Shaping a nanobody around a carrier domain serine

A serine at the start of a helix, between an aspartate and a leucine, is the landmark of this binding site. The target is a bacterial carrier domain-containing protein, and in such domains the serine of this motif typically bears a phosphopantetheine arm. Nothing here has been tested in the lab: the structures and all effects on binding are a model's predictions.

Target sequence: MLNLEQQIKDAMQQVAELSDCQLVESINPDTLLLECGLDSLGYAMLVAQLEEDLGYDPFTELALDTYPSTFAEFLAMYQQCANN

Starting nanobody: EVQLVESGGGLVQPGGSLRLSCAASGFTISLSNVIGWVRRAPGKGEELVAYIILLFGDTWYADSVKGRFTISADISKNTAYLQMNSLRVEDTAVYYCARLRLLGYPGYLADYWGQGTLVTVSS

This is the structural model for those sequences.
């Protein structure tokens, strides 16, 4: 149905609504995550929402110790876990 | 097999300090996690005391403890901490460590709970 990129964008919109935040108009591959409109709570909610939707959490699966900078890097984490 | 194990509770006089520890076992605390402390006192309901959002290290405190309690985490030790200063009789409770899933304001769920550690503040 929806591809992974669209699933992530849809979840970002849902979280923004729940957090009373407003996302930027357009999220492109090089868009900085810290400038998208979500705060730290919003990103925690986003990852939790995606774990519920997708069944996995790349931060846990890959033992990541840094947050990605761009949307493309964020998407790539999920793509890596989706392939295995 | 997934566990959160609290320690550091005990009897302390008003004005004293305690440091609670919450060691994770069976999973590794990750940046995506929110770790929090919830307390239950006799005759009162559950109160969310504090949490830390590991993504950027942001913290939140209930008004009842703000300025007196500090939450922190050491990912290399797979452990979260609650430093409690200037303790009051009203802080007497069983303190539970939890991994939280925030559902948006005002809701949350805890998907992992500790067994609790008793803190008694009494002269």
């Amino acid at each position: 149905m929806l591809n992974l990129e669209q699933q992530i964008k849809d979840a970002m919109q849902q979280v923004a609504e729940l957090s009373d935040c407003q996302l930027v108009e357009s999220i492109n591959p090089d868009t900085l995550l810290l400038e998208c409109g979500l705060d730290s709570l919003g990103y925690a909610m986003l990852v939790a929402q995606l774990e519920e939707d997708l069944g996995y959490d790349p931060f846990t699966e890959l033992a990541l110790d840094t947050y990605p900078s761009t949307f493309a890097e964020f998407l790539a984490m999920y793509q890596q876990c989706a392939n295995n | 097999e997934v566990q959160l194990v609290e320690s550091g509770g005990g009897l302390v006089q008003p004005g004293g300090s305690l440091r609670l520890s919450c060691a994770a076992s069976g999973f590794t605390i990750s940046l995506s996690n929110v770790i929090g402390w919830v307390r239950r006192a006799p005759g009162k309901g559950e109160e969310l005391v504090a949490y830390i959002i590991l993504l950027f290290g942001d913290t939140w405190y209930a008004d009842s403890v703000k300025g007196r309690f500090t939450i922190s985490a050491d990912i290399s030790k797979n452990t979260a901490y609650l430093q409690m200063n200037s303790l009051r009789v009203e802080d007497t409770a069983v303190y539970y460590c939890a991994r939280l899933r925030l559902l948006g304001y005002p809701g949350y769920l805890a998907d992992y709970w500790g067994q609790g550690t008793l803190v008694t503040v009494s002269s």

Residues are numbered sequentially along each chain, not by an antibody scheme, which makes the serine S40. The nanobody's CDR2 loop covers it and the nearby target residues L41, Y43 and Y67. CDR1 lies against target F59, while CDR3 reaches target L41 and E51. Each design mutates the best one so far, called the incumbent.

1. I53Q+D58E changes two CDR2 residues. I53 rests against target S40 and L41, while D58 touches S40 and hydrogen-bonds to it. Predicted binding is greatly reduced, and the starting nanobody stays. The model cannot place the mutant reliably. A polar glutamine may suit the surface of L41 poorly, or the longer glutamate may overshoot the serine, but the two effects cannot be separated.

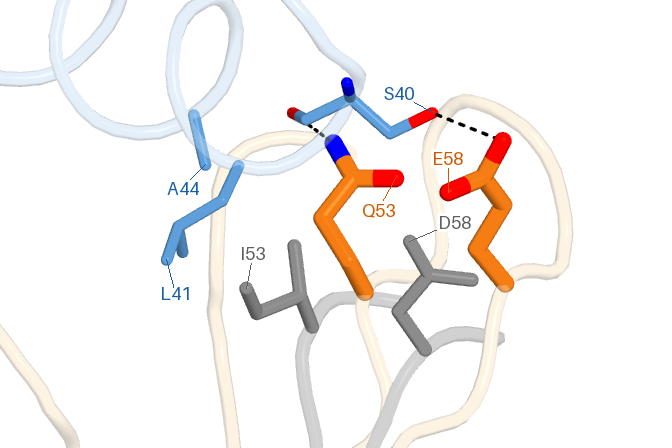
I53Q+D58E beside target S40, L41 and A44, with old side chains in gray, new ones in orange and target residues in blue. Only one of the repeated predictions is pictured each time, with dashes for its possible hydrogen bonds; some don't hold up in repeat predictions, and the text doesn't count them.

2. L31R+V34I+L54R+D111L spans all three loops. In CDR1, L31 contacts target F59, D65 and T66, and V34 grazes target A44. L54 in CDR2 and D111 in CDR3 have no lasting contacts. Predicted binding is sharply reduced, with no trustworthy pose. Putting a charge beside the F59 ring is one possible cause among several.

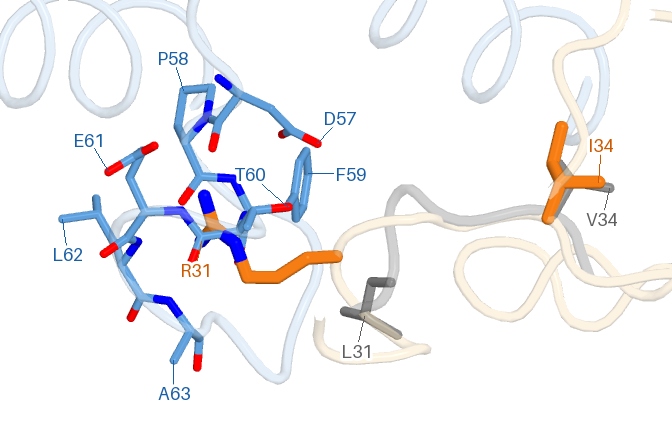
L31R+V34I laid onto the earlier design's pose, near target D57, F59, T60 and E61.

3. Y51W enlarges a CDR2 aromatic that only brushes target L41. Predicted binding is essentially unchanged, so the tyrosine stays. The tryptophan finds no steady partner. Elsewhere, binder I53 gains contact with target A44 and binder R101 loses its salt bridge to target E51. A larger ring seems to be tolerated without adding anything.

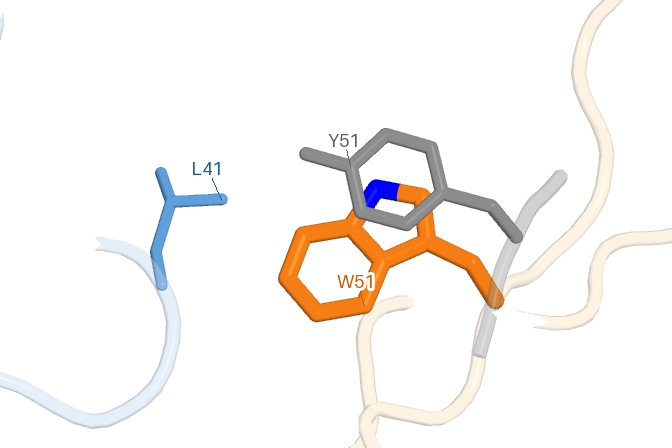
Y51W next to target L41.

4. R101K swaps one positive side chain for another in CDR3, where the arginine forms a salt bridge with target E51. This leaves predicted binding about the same, and the mutation is not kept. The lysine pairs with target E52 instead, which suggests that either of these neighboring acids serves about equally well.

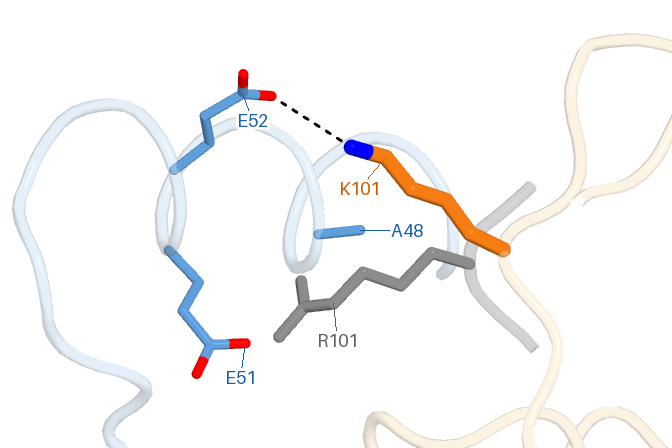
R101K with target A48, E51 and E52.

5. S30T adds a methyl group to a CDR1 serine that hydrogen-bonds to target T60. Predicted binding is effectively unchanged, and the incumbent holds. The threonine makes only glancing contact with target F59 and T60. Since the hydrogen bond disappears at no clear cost, it probably contributes little.

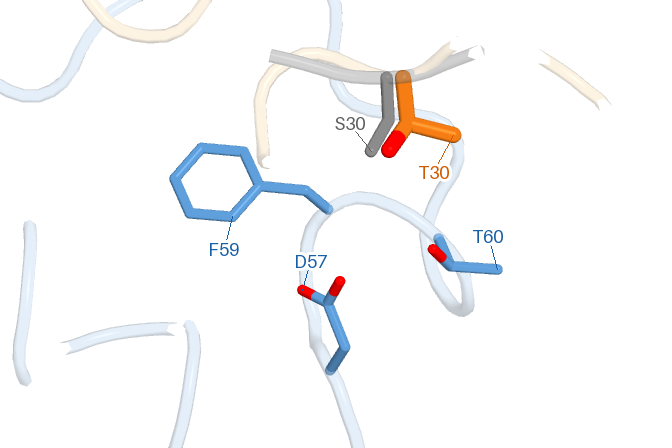
S30T near target D57, F59 and T60.

6. L31M+L103M replaces two leucines with methionine. L31 in CDR1 lies against target F59, D65 and T66, while L103 in CDR3 just reaches target M45. Predicted binding is improved, and both mutations enter the incumbent. M31 contacts target D65, and M103 settles on target L41. Binder Y51 also meets L41, while binder L102 leaves it and D58 sits less snugly on target S40. Flexible, unbranched side chains may fit these surfaces better, though neither mutation can be credited alone.

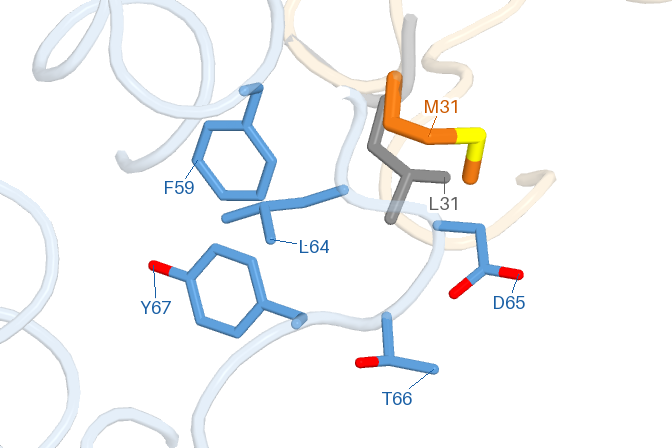
L31M among target F59, D65, T66 and Y67.

7. M103Y puts an aromatic ring in place of the CDR3 methionine lying on target L41. Predicted binding is reduced, so M103 stays. The tyrosine makes no stable contact, and binder Y51 also loses L41, although binder L102 regains it. The rigid ring probably cannot adapt to this spot as methionine does.

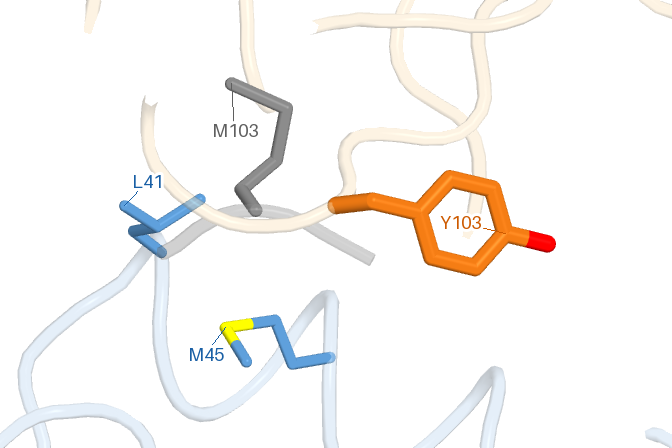
M103Y beside target L41 and M45.

8. S32H+Y51L+L55V+D58N alters CDR1 and CDR2. S32 nestles against target V47 and F59 and hydrogen-bonds to target D57. In CDR2, Y51 touches target L41, L55 meets target F59 and Y67, and D58 hydrogen-bonds to target S40. The result is a large reduction in predicted binding, and the model settles on no convincing complex. Histidine may crowd the serine's niche and valine may fall short of the aromatic rings, but the blame could lie with any of the four.

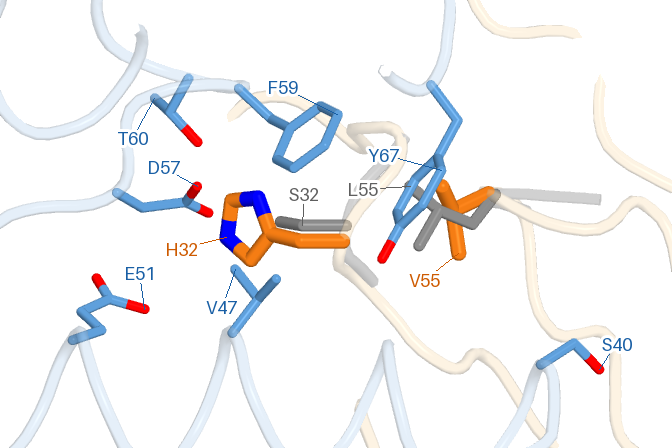
S32H+L55V laid onto the earlier design's pose, with target V47, D57, F59 and Y67.

9. S32R+F56M replaces that same serine, which sits by target V47, D57 and F59, along with the CDR2 phenylalanine that touches target S40 and Y67. Predicted binding is heavily reduced, and the pose is uncertain. Arginine could in principle pair with D57, but it may be too long for the space. Losing the flat phenyl ring could also contribute.

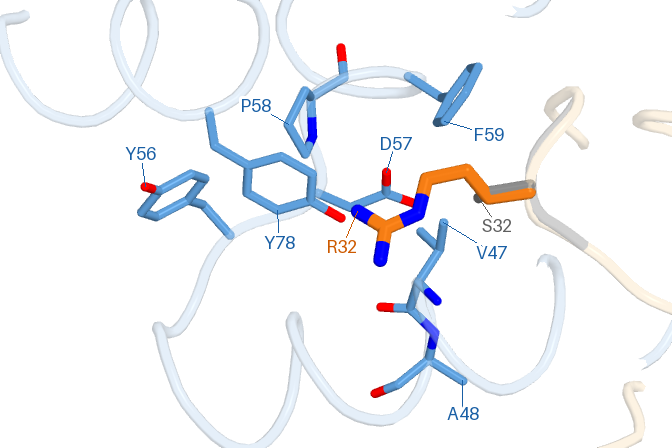
S32R laid onto the earlier design's pose, near target V47, D57, F59 and Y78.

10. S30G+S32G+L55D+R101N reaches into every loop. S30 and S32 hydrogen-bond to target T60 and D57 respectively, L55 leans on target F59 and Y67, and R101 contacts target A48 and pairs with E51. Predicted binding is greatly reduced, leaving no dependable structure to inspect. Burying an aspartate against aromatic rings is likely to be costly, and the glycines may also loosen CDR1.

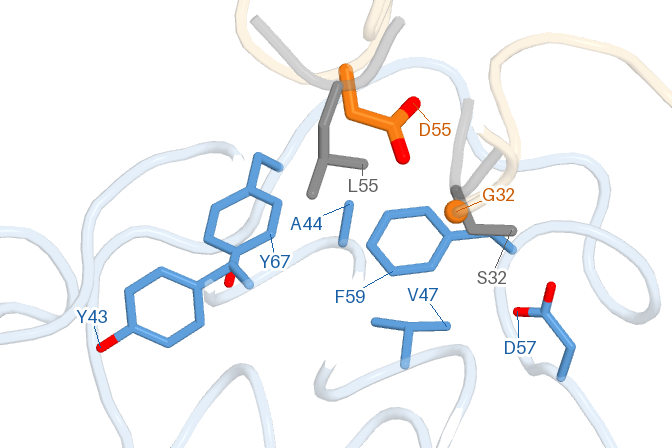
S32G+L55D laid onto the earlier design's pose, with target Y43, V47, D57, F59 and Y67.

11. G57A+L102F+Y105R+P106T changes one CDR2 residue and three in CDR3. L102 skims target L18 and M45, and the others have no consistent contact. Predicted binding is improved, and all four mutations are carried forward. F102 lies across target L41 and M45, while R105 forms a salt bridge with target D39, touches target S19 and hydrogen-bonds to its backbone. Binder Y51 and M103 give up their packing on L41, but M31 gains target T66 and Y67, and D58 closes in on target S40 again. The new ring and charge pair are plausible sources of the gain, though neither is tested alone.

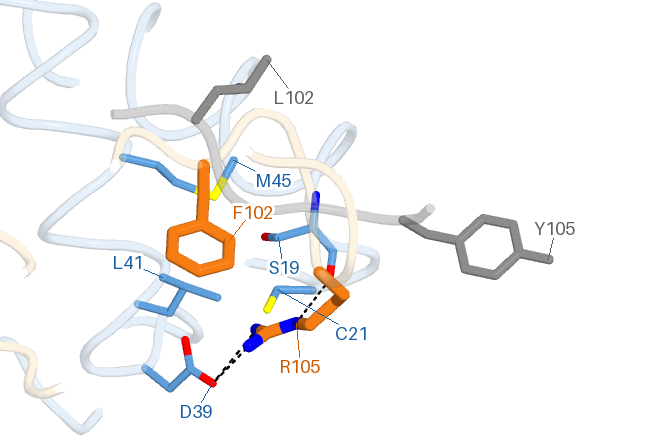
Y105R+L102F with target S19, D39, L41 and M45, the old binder laid onto the new pose.

12. M31Q+F56V mutates M31 in CDR1, now against target D65, T66 and Y67, and F56 in CDR2, now surrounded by target L33, L34, S40, Y43 and Y67. Predicted binding is steeply reduced, and no reliable pose emerges. Valine is probably too small for this largely hydrophobic pocket, and the more polar glutamine may add to the loss.

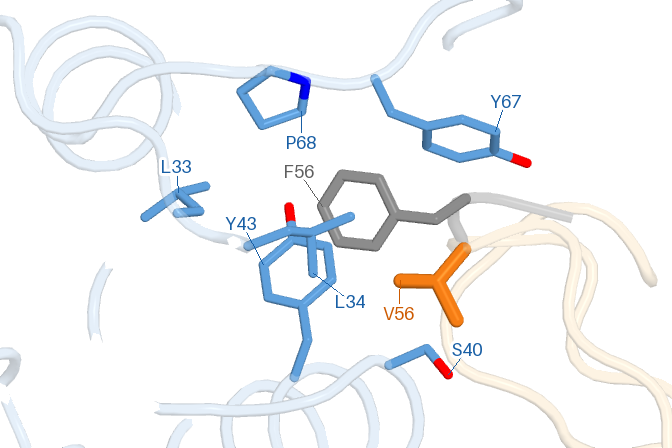
F56V among target L33, L34, S40, Y43 and Y67.

13. S32N trades a hydroxyl for a larger amide where CDR1 meets target V47 and F59 and hydrogen-bonds to D57. This alone greatly reduces predicted binding, and the model no longer places the nanobody with confidence. Asparagine can also donate hydrogen bonds, so size or geometry is the likelier problem. A niche fitted closely to serine would also be consistent with the earlier designs carrying histidine, arginine or glycine here.

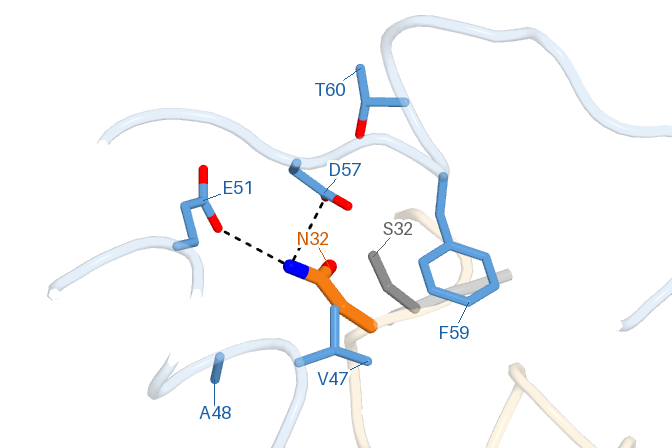
S32N beside target V47, D57 and F59.

14. Y51D introduces an acid in CDR2 where the tyrosine lightly touches target L41. Predicted binding is reduced, and the mutation is dropped. The aspartate has no steady contact, but so small a change at the interface hardly explains the result. Given that tryptophan is tolerated in an earlier design, a ring here may help support the binder's own loops.

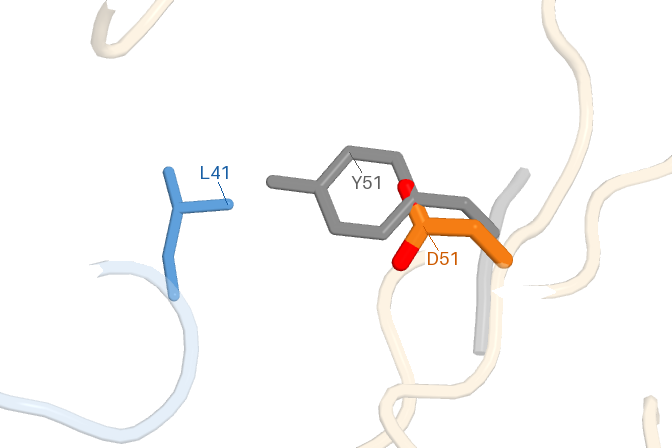
Y51D next to target L41.

15. S30H+M31R+I53Y+L55V makes two changes each in CDR1 and CDR2. S30 hydrogen-bonds to target T60, and M31 runs along target D65 to Y67. I53 covers target S40 and L41, and L55 sits among target Y43, F59 and Y67. Predicted binding is reduced by a wide margin, with no credible pose. Adding charge, adding bulk and shortening a side chain all at once probably spoils the hydrophobic fit, though no single cause can be identified.

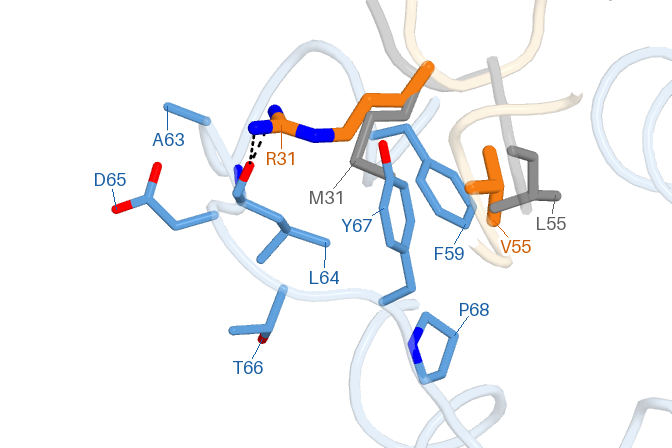
M31R+L55V near target F59, D65, T66 and Y67.

16. V34I lengthens a CDR1 side chain that scarcely reaches target A44. Predicted binding is reduced, so valine stays. The isoleucine does pack against A44, binder M103 returns to target L41, and binder R101 and R105 gain salt bridges to target E51 and D20. However, M31 loses target T66 and Y67, and F102 loses L41. The extra carbon may nudge the nanobody away from packing that matters more than the new charge pairs.

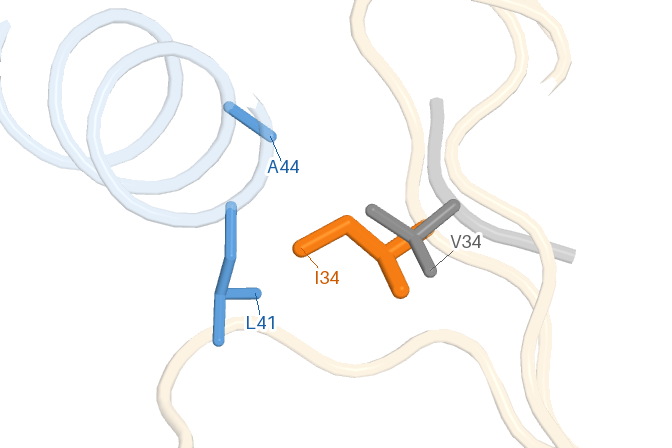
V34I with target L41 and A44.

17. F56I places a branched aliphatic side chain in CDR2 where the ring contacts target L33, L34, S40, Y43 and Y67. Predicted binding is sharply reduced, and the mutant has no well-defined pose. Hydrophobicity alone seems insufficient for this pocket. It probably needs the reach and flat shape of phenylalanine, which also fits the designs containing methionine or valine here.

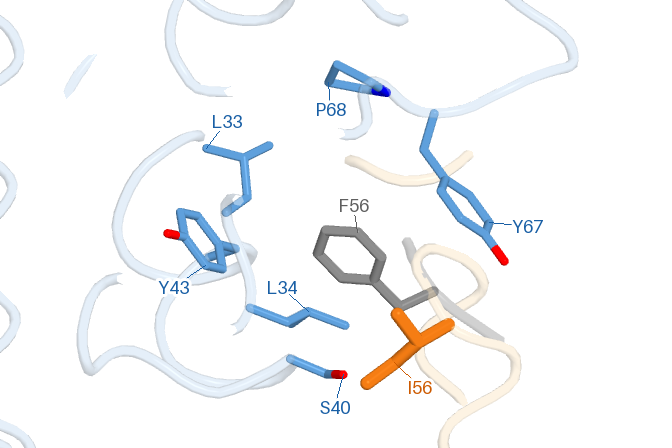
F56I laid onto the earlier design's pose, among target L33, L34, Y43 and Y67.

18. D58G removes a CDR2 side chain that rests on target S40. Predicted binding is improved, making this the incumbent. The backbones of binder L55, F56 and G58 now hydrogen-bond to S40. Binder I53 gains target A44, while F56 gives up its packing against the serine. Glycine probably lets the loop wrap more closely around S40, an opportunity that the glutamate and asparagine tried earlier would not offer.

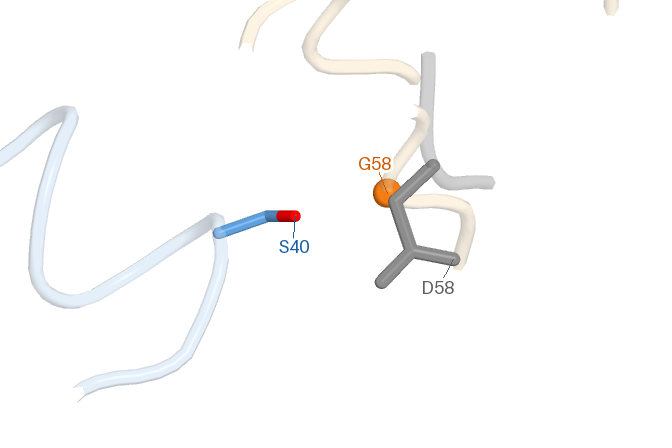
D58G beside target S40.

The best design overall is design 18, which carries L31M+G57A+D58G+L102F+L103M+Y105R+P106T. Its predicted binding is greatly improved over the start, although confidence in the modelled interface is only moderate.

Final nanobody: EVQLVESGGGLVQPGGSLRLSCAASGFTISMSNVIGWVRRAPGKGEELVAYIILLFAGTWYADSVKGRFTISADISKNTAYLQMNSLRVEDTAVYYCARLRFMGRTGYLADYWGQGTLVTVSS

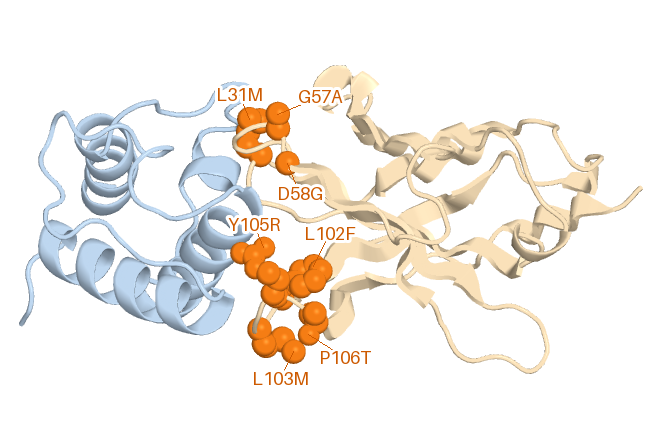
The whole final complex, with the target in pale blue, the binder in pale orange and side chains that differ from the start as orange spheres.

What this target wants, according to the predictions, is a hydrophobic CDR2 that offers its backbone to target S40. They favor glycine at binder position 58 and phenylalanine at 56, in the pocket lined by target L33, L34, Y43 and Y67. In CDR1 they favor a small serine at 32, hydrogen-bonded to target D57. Single mutations support each of these choices.

Other preferences rest on combined mutations and are less certain. The predictions favor aliphatic side chains at binder positions 53 and 55, methionine at 31 along target F59 and Y67, phenylalanine at 102 over target L41 and M45, and arginine at 105 beside target D39 and S19. Binder positions 30 and 101 tolerate conservative swaps. The changes to avoid are enlarging S32 or V34, removing the ring of F56, putting an acid at 51 and replacing M103 with tyrosine. Charged side chains at 31 or 55, next to the target's aromatic rings, are probably best avoided too.